The surface we are looking at is a largely hydrophobic stretch of helix, with a loop and some strand beside it and a few charged side chains around the edges. It belongs to a DUF2793 domain-containing protein from Pseudomonadota, and the binder covering it is a three-helix minibinder of 70 residues.

Here is the target: MPAVNDPCWRDASGVAALELPFRVTLPDGSTRTDPSQWSEDADVLAATGWARSTLTQADIDLLFPAPPAPSWLDAGYQTPDGWRLGWQADDVALLTGLYVLAARANQLGMTQPCVVTDMSGERHTLTFAEFEALMLAYGAARAAASAGGEA

And here is the starting binder: SLIFDANLNDRFLDKLDEFFEFMLENANPDERPKVEEILEILREIRESDDPEEKRELFRQIFRIFQEMPN

Modelled complex:
Amino acid sequence: MPAVNDPCWRDASGVAALELPFRVTLPDGSTRTDPSQWSEDADVLAATGWARSTLTQADIDLLFPAPPAPSWLDAGYQTPDGWRLGWQADDVALLTGLYVLAARANQLGMTQPCVVTDMSGERHTLTFAEFEALMLAYGAARAAASAGGEA
Amino acid sequence: SLIFDANLNDRFLDKLDEFFEFMLENANPDERPKVEEILEILREIRESDDPEEKRELFRQIFRIFQEMPN
Repeated sequence: MPAVNDPCWRDASGVAALELPFRVTLPDGSTRTDPSQWSEDADVLAATGWARSTLTQADIDLLFPAPPAPSWLDAGYQTPDGWRLGWQADDVALLTGLYVLAARANQLGMTQPCVVTDMSGERHTLTFAEFEALMLAYGAARAAASAGGEA
Repeated sequence: SLIFDANLNDRFLDKLDEFFEFMLENANPDERPKVEEILEILREIRESDDPEEKRELFRQIFRIFQEMPN
């Protein structure tokens, strides 16, 4: 793994590389192969637009990107009973929408059972009191996960 | 504002249908026409191809629901 300040090559666009291309075409239309030889001729090297340089941290990050970290959103919220509710934007919007309607129905004396579908597709019928408690825990856990993920 | 930004996909609309259909089963004569209107608006949302029309229809559902007696 190369480090910051290790030698590299840089093209005319500013993009760093660890190795020169095997083949280049010069402005006169001629080609060169074997960069170990043609890169030692300053006039040839200048004609290709490549230059000797050193790596920055930004160069290393582009050349050796970290694998995408699993999104913390994919984990979801695990209830005490062991099933999971999704944390994706669509899950939040659905659950929040259902909660707003359920809370209003409760205020109107028209309390409804609340059916939630977990990440495995299983349906859970909750009383409003159970659903409200679940949504408070869900929101708090999601906010905590979001803060940890952004740190 | 989060609820108005909701993706009005079939998954969400299915949950809303279920919620209001249960409410309709238990509605009194004053509530019933308003719940029926809400269910009709949900059908209109499914049939619309215009995201802005869907959001306006969804806002109408909340207005009707807030106007219900009690």

Every structure I describe, and every gain, loss or tie, is computed rather than measured. Each trial edits the best design so far, which I call the reference, and is compared with it. Residues numbered up to 70 are the binder's here, and those from 90 upward are the target's.

## Trial 1: Lys15Gln + Glu31Ile

With Lys15Gln + Glu31Ile introduced, predicted affinity rises. Lys15, on helix 1, sits near the target's Arg123, like charge against like. Glutamine gives up contacts with Leu94 and Thr117 but keeps the hydrogen bond to the Val115 backbone. On helix 2, Ile31 rests against Met110 as glutamate did. Relief of repulsion is a plausible reason, though the edits are not separated. Both are carried forward.

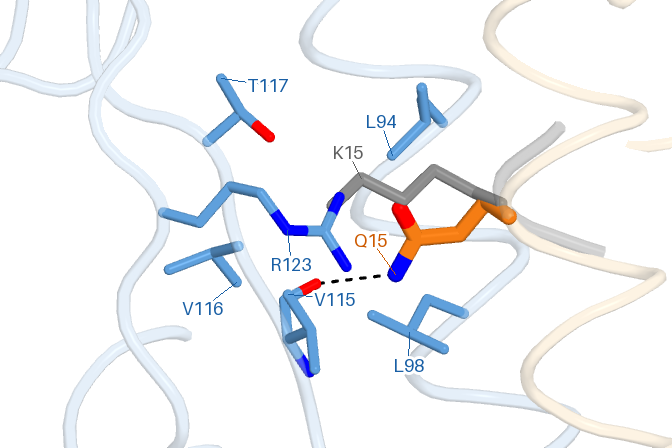
Lys15Gln, with the old side chain gray, the new one orange, and target residues including Val115, Thr117 and Arg123 blue. Throughout, dashed lines are the polar contacts of just the one model drawn; the text goes by what most predictions agree on, which may be fewer bonds.

## Trial 2: Glu18Ala + Phe22Leu

With Glu18Ala + Phe22Leu in place, the binder is predicted to underperform the reference. Both edits shrink helix 1 side chains. Alanine loses the salt bridge to the target's Arg123, and leucine still reaches Pro113 but no longer Gln112. Either loss could be responsible, and the reference stays.

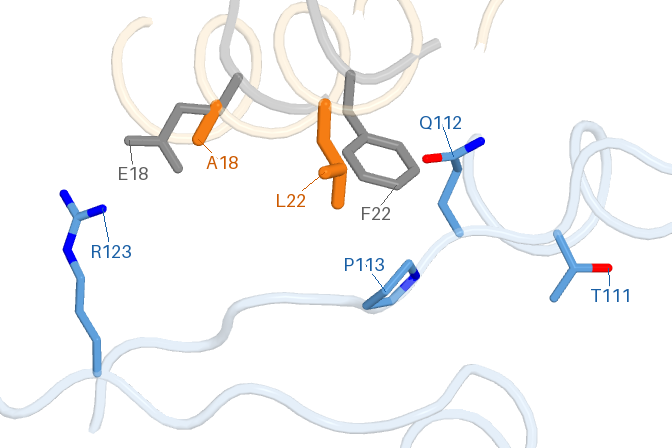
Glu18Ala + Phe22Leu beside the target's Gln112, Pro113 and Arg123.

## Trial 3: Ile3Thr + Gln15Phe

Variant Ile3Thr + Gln15Phe behaves as a severely compromised binder in the prediction. In the reference, Ile3 in the opening loop lies against the target's Gly97, and Gln15 bonds to the Val115 backbone. Phenylalanine's side chain cannot make that hydrogen bond, which may matter, but the variant has no reliable placement to check this against.

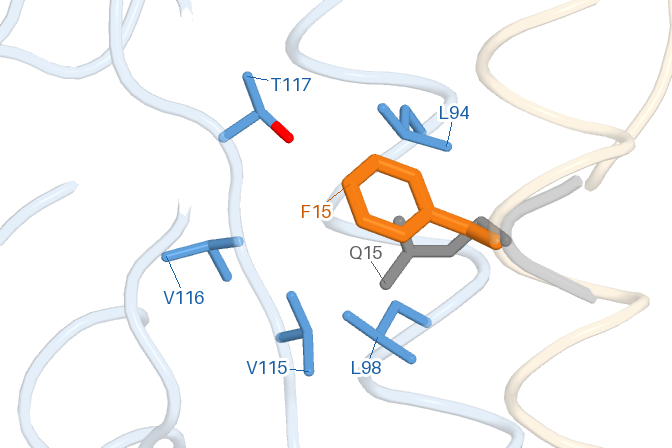
Gln15Phe among the target's Leu94, Leu98 and Val115.

## Trial 4: Phe20Met + Pro69Val

I'd call Phe20Met + Pro69Val a loser for predicted binding. Phe20, on helix 1, contacts the target's Leu101, while Pro69 in the tail only grazes Leu108. Losing either the aromatic ring or proline's rigidity could hurt, but the modelled complex is too uncertain to say which.

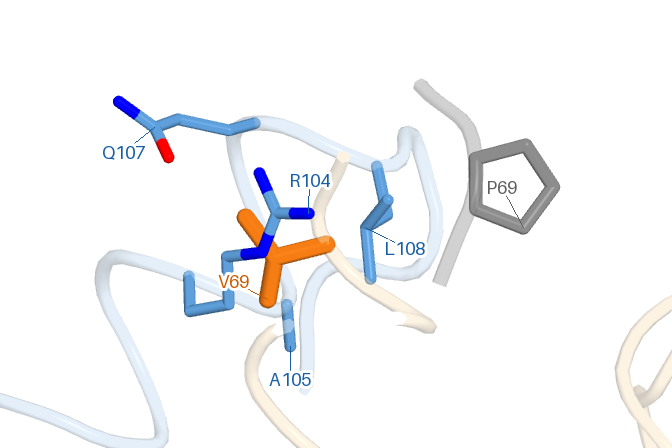
Pro69Val near the target's Gln107 and Leu108, with the variant laid onto the reference pose.

## Trial 5: Phe65Ile + Pro69Leu + Asn70Glu

With Phe65Ile + Pro69Leu + Asn70Glu introduced, computed affinity falls steeply. In the reference, Phe65 on helix 3 covers the target's Leu101, Arg104 and Ala105, Pro69 brushes Leu108, and Asn70 hydrogen-bonds to Arg104. Isoleucine branches close to the backbone and may fit this helical site poorly. With three edits and no trustworthy pose, that remains a guess.

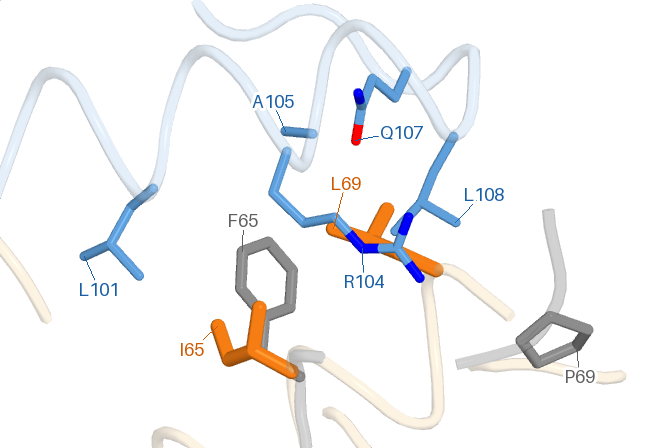
Phe65Ile + Pro69Leu overlaid on the reference pose, by the target's Leu101, Arg104 and Leu108.

## Trial 6: Asn7Arg + Phe19Lys

With Asn7Arg + Phe19Lys in place, the binder is expected to fall far short of the reference. Asn7, in the opening loop, scarcely meets the target's Asp90, but Phe19 on helix 1 nestles among Leu98, Leu101, Ala102 and Gln112. Burying a charge among mostly nonpolar neighbours is costly, so I suspect the lysine, although the variant cannot be placed with confidence.

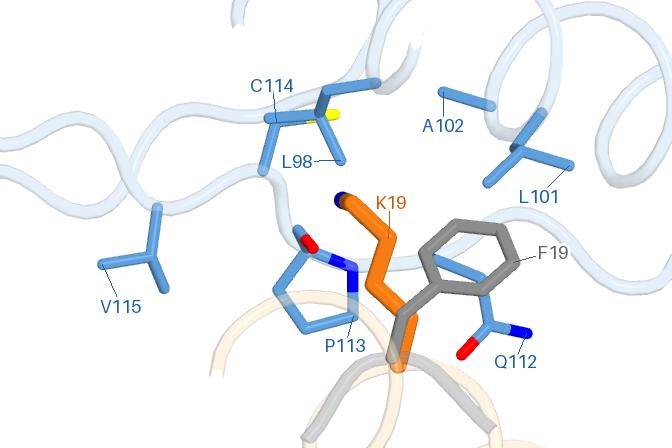
Phe19Lys superimposed on the reference pose, with the target's Leu98, Leu101, Ala102 and Gln112.

## Trial 7: Ile3Leu

Variant Ile3Leu is modelled as roughly equivalent to the reference. The side chain trades contact with the target's Gly97 for Ala93 and Thr96, suggesting that this loop position needs no precise fit. The reference is still the design from trial 1.

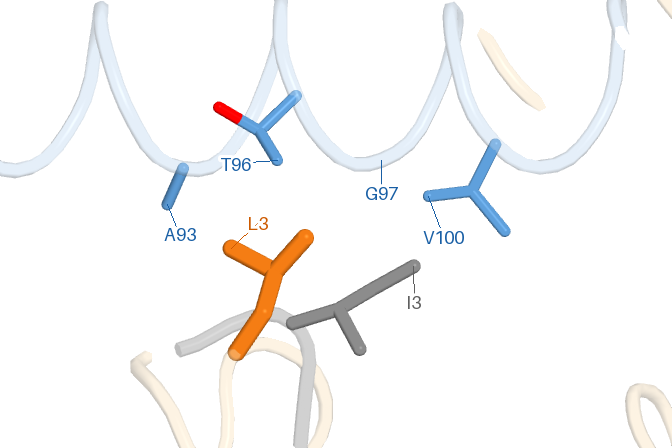
Ile3Leu alongside the target's Ala93, Thr96 and Gly97.

## Trial 8: Met23His + Ile31Gln

I'd call Met23His + Ile31Gln a winner for predicted binding. His23, on helix 1, keeps methionine's contacts with the target's Met110 and Gln112 and adds a hydrogen bond to Gln112. Gln31 still leans on Met110, while the binder's Ile3 leaves Gly97. The new bond may help, but so may a polar side chain at 31. Both edits enter the reference.

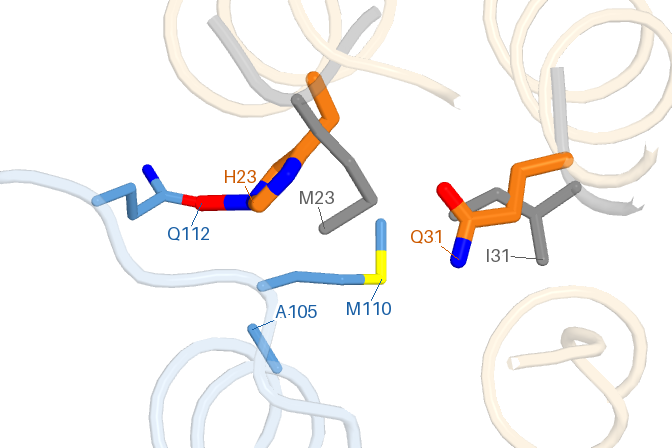
Met23His + Ile31Gln with the target's Ala105, Met110 and Gln112.

## Trial 9: Leu2Asp + His23Met + Phe62Lys

With Leu2Asp + His23Met + Phe62Lys introduced, predicted affinity rises. The edited sites don't explain it: position 2 has no lasting contact either way, Met23 gives back the histidine's hydrogen bond, and Lys62 on helix 3 abandons the target's Val100 and Leu101. Elsewhere, the binder's Phe4 now reaches Val100, and Phe19 gains a backbone hydrogen bond to Gln112, so the interface may be resettling. All three edits are kept.

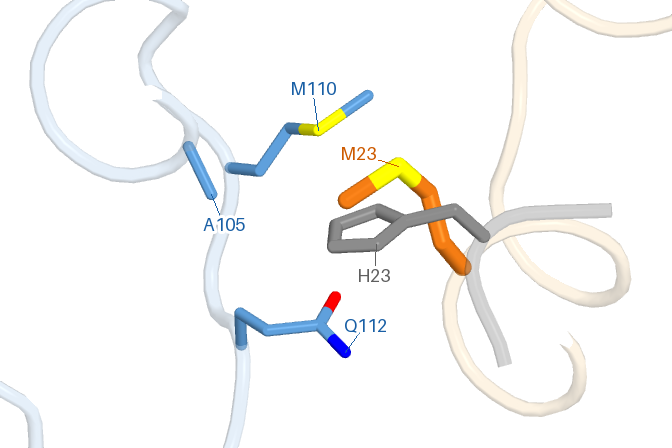
His23Met next to the target's Met110 and Gln112.

## Trial 10: Arg11Glu

With Arg11Glu in place, the binder is predicted to trail the reference. This helix 1 position still touches the target's Leu94, but its salt bridge to Asp91 is gone. Other contacts shift too, with the binder's Phe20 leaving Leu101. As this is a single edit, I infer that the target's acidic edge prefers a positive partner.

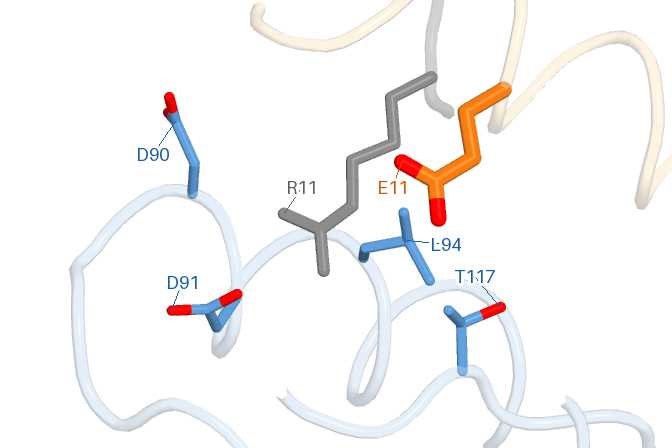
Arg11Glu by the target's Asp90, Asp91 and Leu94.

## Trial 11: Ile3Val + Glu67Asp

Variant Ile3Val + Glu67Asp behaves much like the reference in the computation. Each side chain loses one carbon and keeps its character. Val3 touches the target's Thr96 as isoleucine does, and position 67 on helix 3 still only skims Arg104. Neither edit is retained.

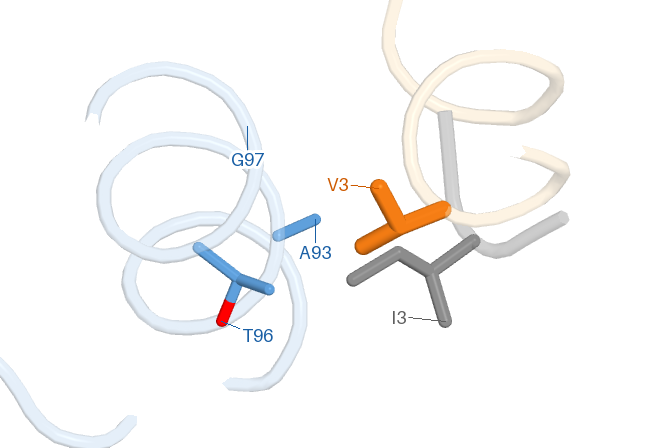
Ile3Val near the target's Ala93, Thr96 and Gly97.

## Trial 12: Asp2Leu + Phe65Leu

I'd call Asp2Leu + Phe65Leu a win for modelled binding. Position 2 has no stable contact before or after. Leu65 lets go of the target's Ala105 but holds Leu101 and Arg104, including the backbone hydrogen bond to Arg104, and the binder's Phe58 now reaches Leu101. A smaller hydrophobic residue seems sufficient at 65, though I can't assign the gain to either edit. Both go forward.

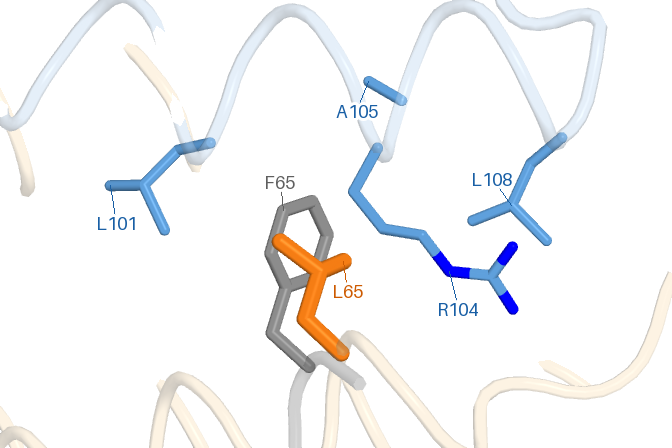
Phe65Leu among the target's Leu101, Arg104, Ala105 and Leu108.

## Trial 13: Asp5Tyr

With Asp5Tyr introduced, expected affinity holds about steady. Asp5, in the opening loop, makes only glancing contact with the target's Ala93, and tyrosine finds no consistent partner. A ring with nothing to rest on apparently adds little, and Asp5 stays.

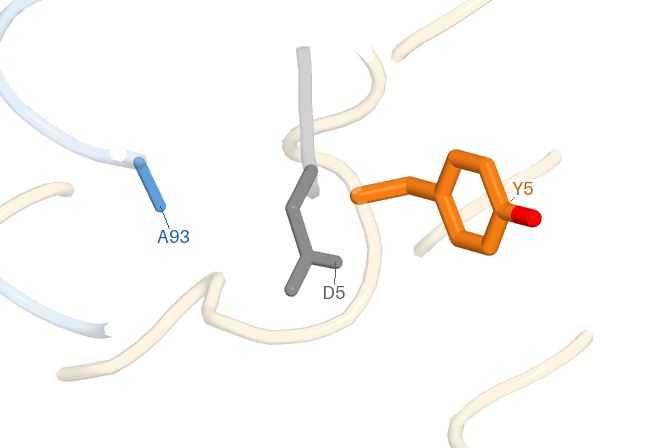
Asp5Tyr with the target's Ala93.

## Trial 14: Ile3Glu

With Ile3Glu in place, the binder is predicted to outbind the reference. Ile3 by now hardly reaches the target's Thr96, and glutamate makes no persistent contact at all. But look at its neighbours: Leu2 gains Arg104, and Phe4 gains Val100 and Leu101, while Phe58 leaves Leu101 and Phe19 leaves Leu98. Perhaps a charged residue favors solvent and turns the loop's hydrophobic side chains toward the target. This becomes the reference.

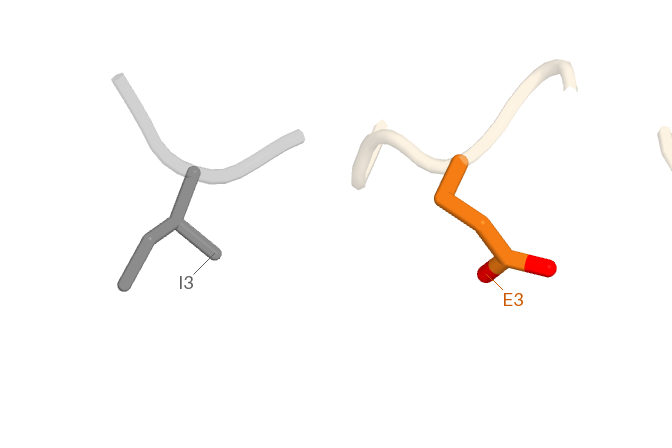
Ile3Glu, with the old binder laid onto the new pose and no target residue close enough to draw.

## Trial 15: Phe4Asp + Glu18Asp

Variant Phe4Asp + Glu18Asp is modelled as a much weaker binder. Asp18 preserves the salt bridge to the target's Arg123, whereas Asp4 loses the ring's contacts with Gly97, Val100 and Leu101. The binder's Leu2 also leaves Arg104, and Asn9 and Arg11 release Asp90. That points toward position 4, without isolating it.

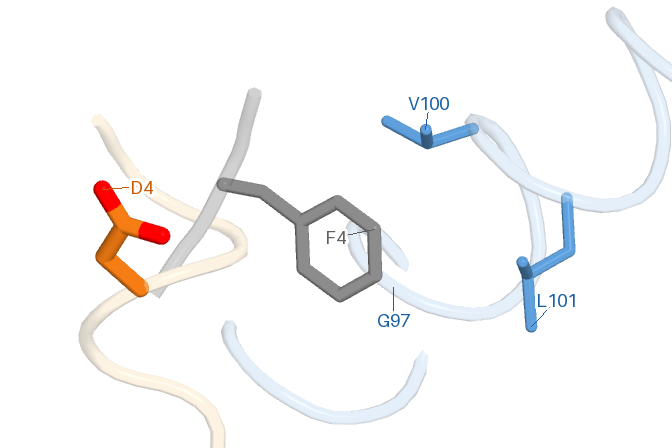
Phe4Asp beside the target's Gly97, Val100 and Leu101.

## Trial 16: Arg11Met + Glu18Ser + Phe20Ile

I'd call Arg11Met + Glu18Ser + Phe20Ile a heavy loss for predicted binding. The edits remove the charges that pair Arg11 with the target's Asp90 and Asp91 and Glu18 with Arg123, along with a ring on Leu101. No dependable pose emerges, so the damage cannot be apportioned.

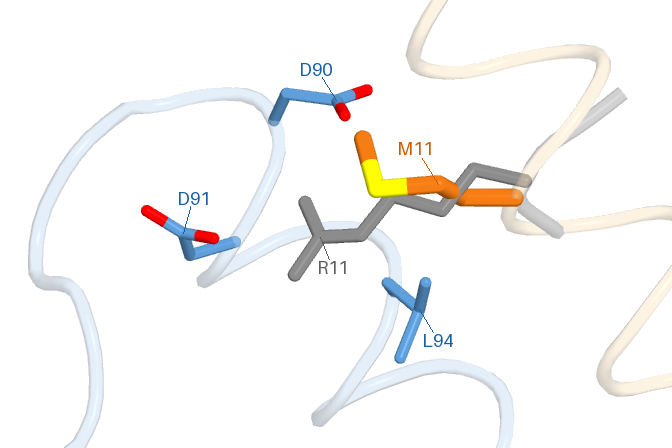
Arg11Met laid onto the reference pose, near the target's Asp90, Asp91 and Leu94.

## Trial 17: Phe12Leu + Phe19Ser

With Phe12Leu + Phe19Ser introduced, computed affinity drops sharply. On helix 1, Leu12 keeps the target's Leu94 but loses Gly97, and Ser19 keeps Leu101 but loses Ala102 and Gln112. The binder's Leu2 and Phe4 shed contacts as well. The smaller side chains probably leave the hydrophobic surface poorly covered.

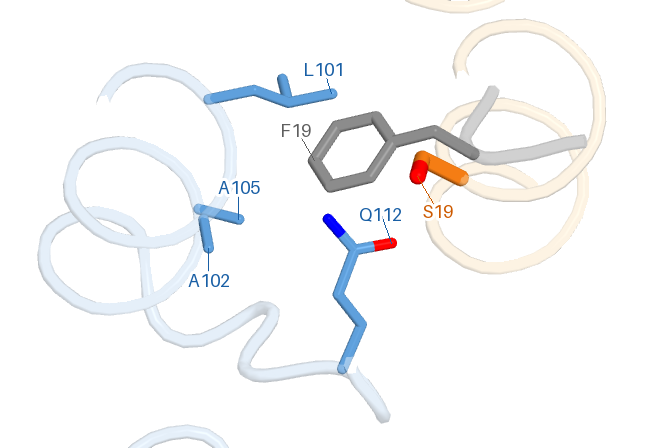
Phe19Ser with the target's Leu101, Ala102 and Gln112.

## Trial 18: Phe19Leu + Gln66Asp

With Phe19Leu + Gln66Asp in place, the binder is expected to underperform the reference. Leu19 retains the ring's packing partners and adds the target's Leu98, but loses the backbone hydrogen bond to Gln112. Asp66, on helix 3, keeps its backbone bond to Arg104, although neighbouring Leu65 stops packing there. Hydrophobicity alone may not suffice at 19, but the aspartate could also be the cause.

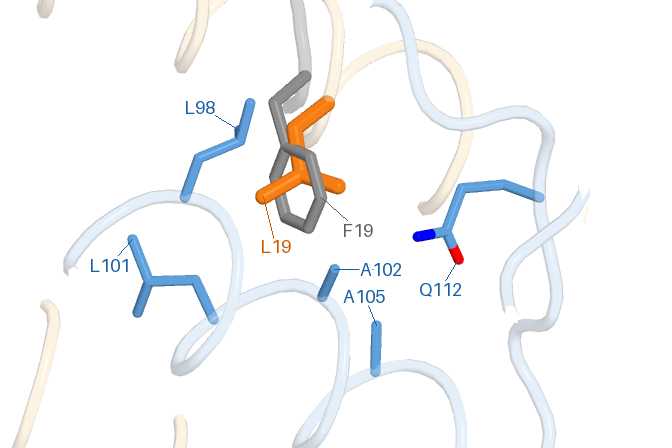
Phe19Leu among the target's Leu98, Leu101, Ala102 and Gln112.

## Trial 19: Leu65Asp

Variant Leu65Asp behaves as a badly compromised binder in the prediction. Leu65 lies against the target's Leu101 and Arg104. You might expect aspartate to pair with that arginine, but no convincing pose is found. This lone edit suggests that the position needs nonpolar packing.

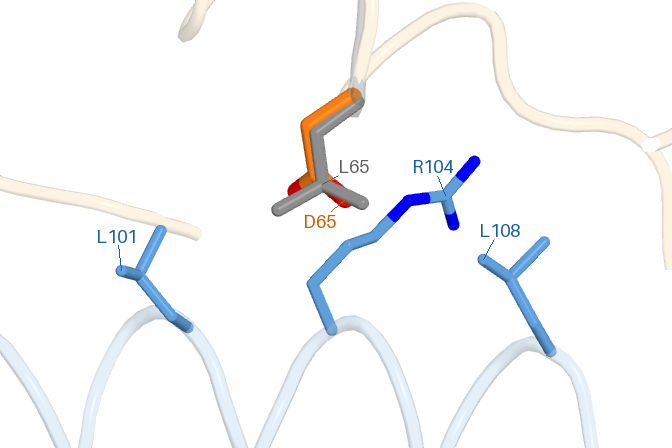
Leu65Asp overlaid on the reference pose, by the target's Leu101, Arg104 and Leu108.

## What this target wants

The best design is the one from trial 14, predicted to bind far better than the start and with a confidently modelled interface. Its net edits are Ile3Glu + Lys15Gln + Glu31Gln + Phe62Lys + Phe65Leu, since positions 2 and 23 return to their starting residues.

Here is its sequence: SLEFDANLNDRFLDQLDEFFEFMLENANPDQRPKVEEILEILREIRESDDPEEKRELFRQIKRILQEMPN

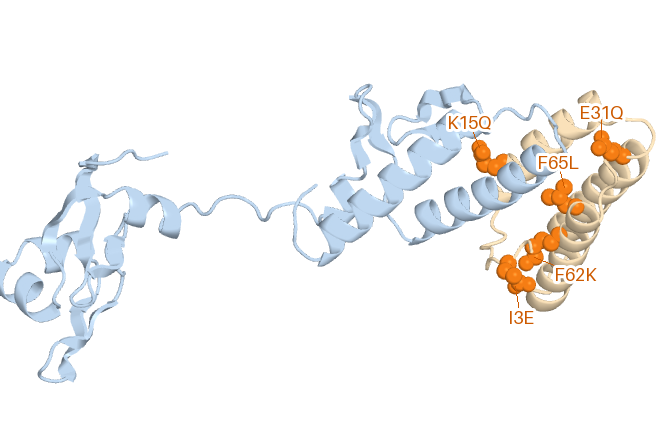
The whole final complex, with the target pale blue, the binder pale orange, and side chains that differ from the start as orange spheres.

The predictions favor hydrophobic cover along the target helix from Leu94 to Arg104. The binder supplies it with Phe12, Phe19 and Phe20 on helix 1, Leu2 and Phe4 in the opening loop, and Leu65 on helix 3, while Phe22 and Met23 cover the adjoining target loop. Much of that evidence comes from combined edits, so the pattern is firmer than any one residue's share.

Around this centre, they favor matched polar partners: positive Arg11 for the target's Asp90 and Asp91, an acidic residue at 18 for Arg123, and neutral Gln15 for the Val115 backbone. Position 3 does best as glutamate, apparently through its neighbours, and positions 5 and 67 tolerate the edits tried.

What the predictions disfavor is reversing the charge at 11 or putting aspartate at 65, both shown by single edits. With less certainty, they also warn against removing the acid at 18, placing a bulky ring at 15, and exchanging the rings at 4 and 19 for small or charged side chains.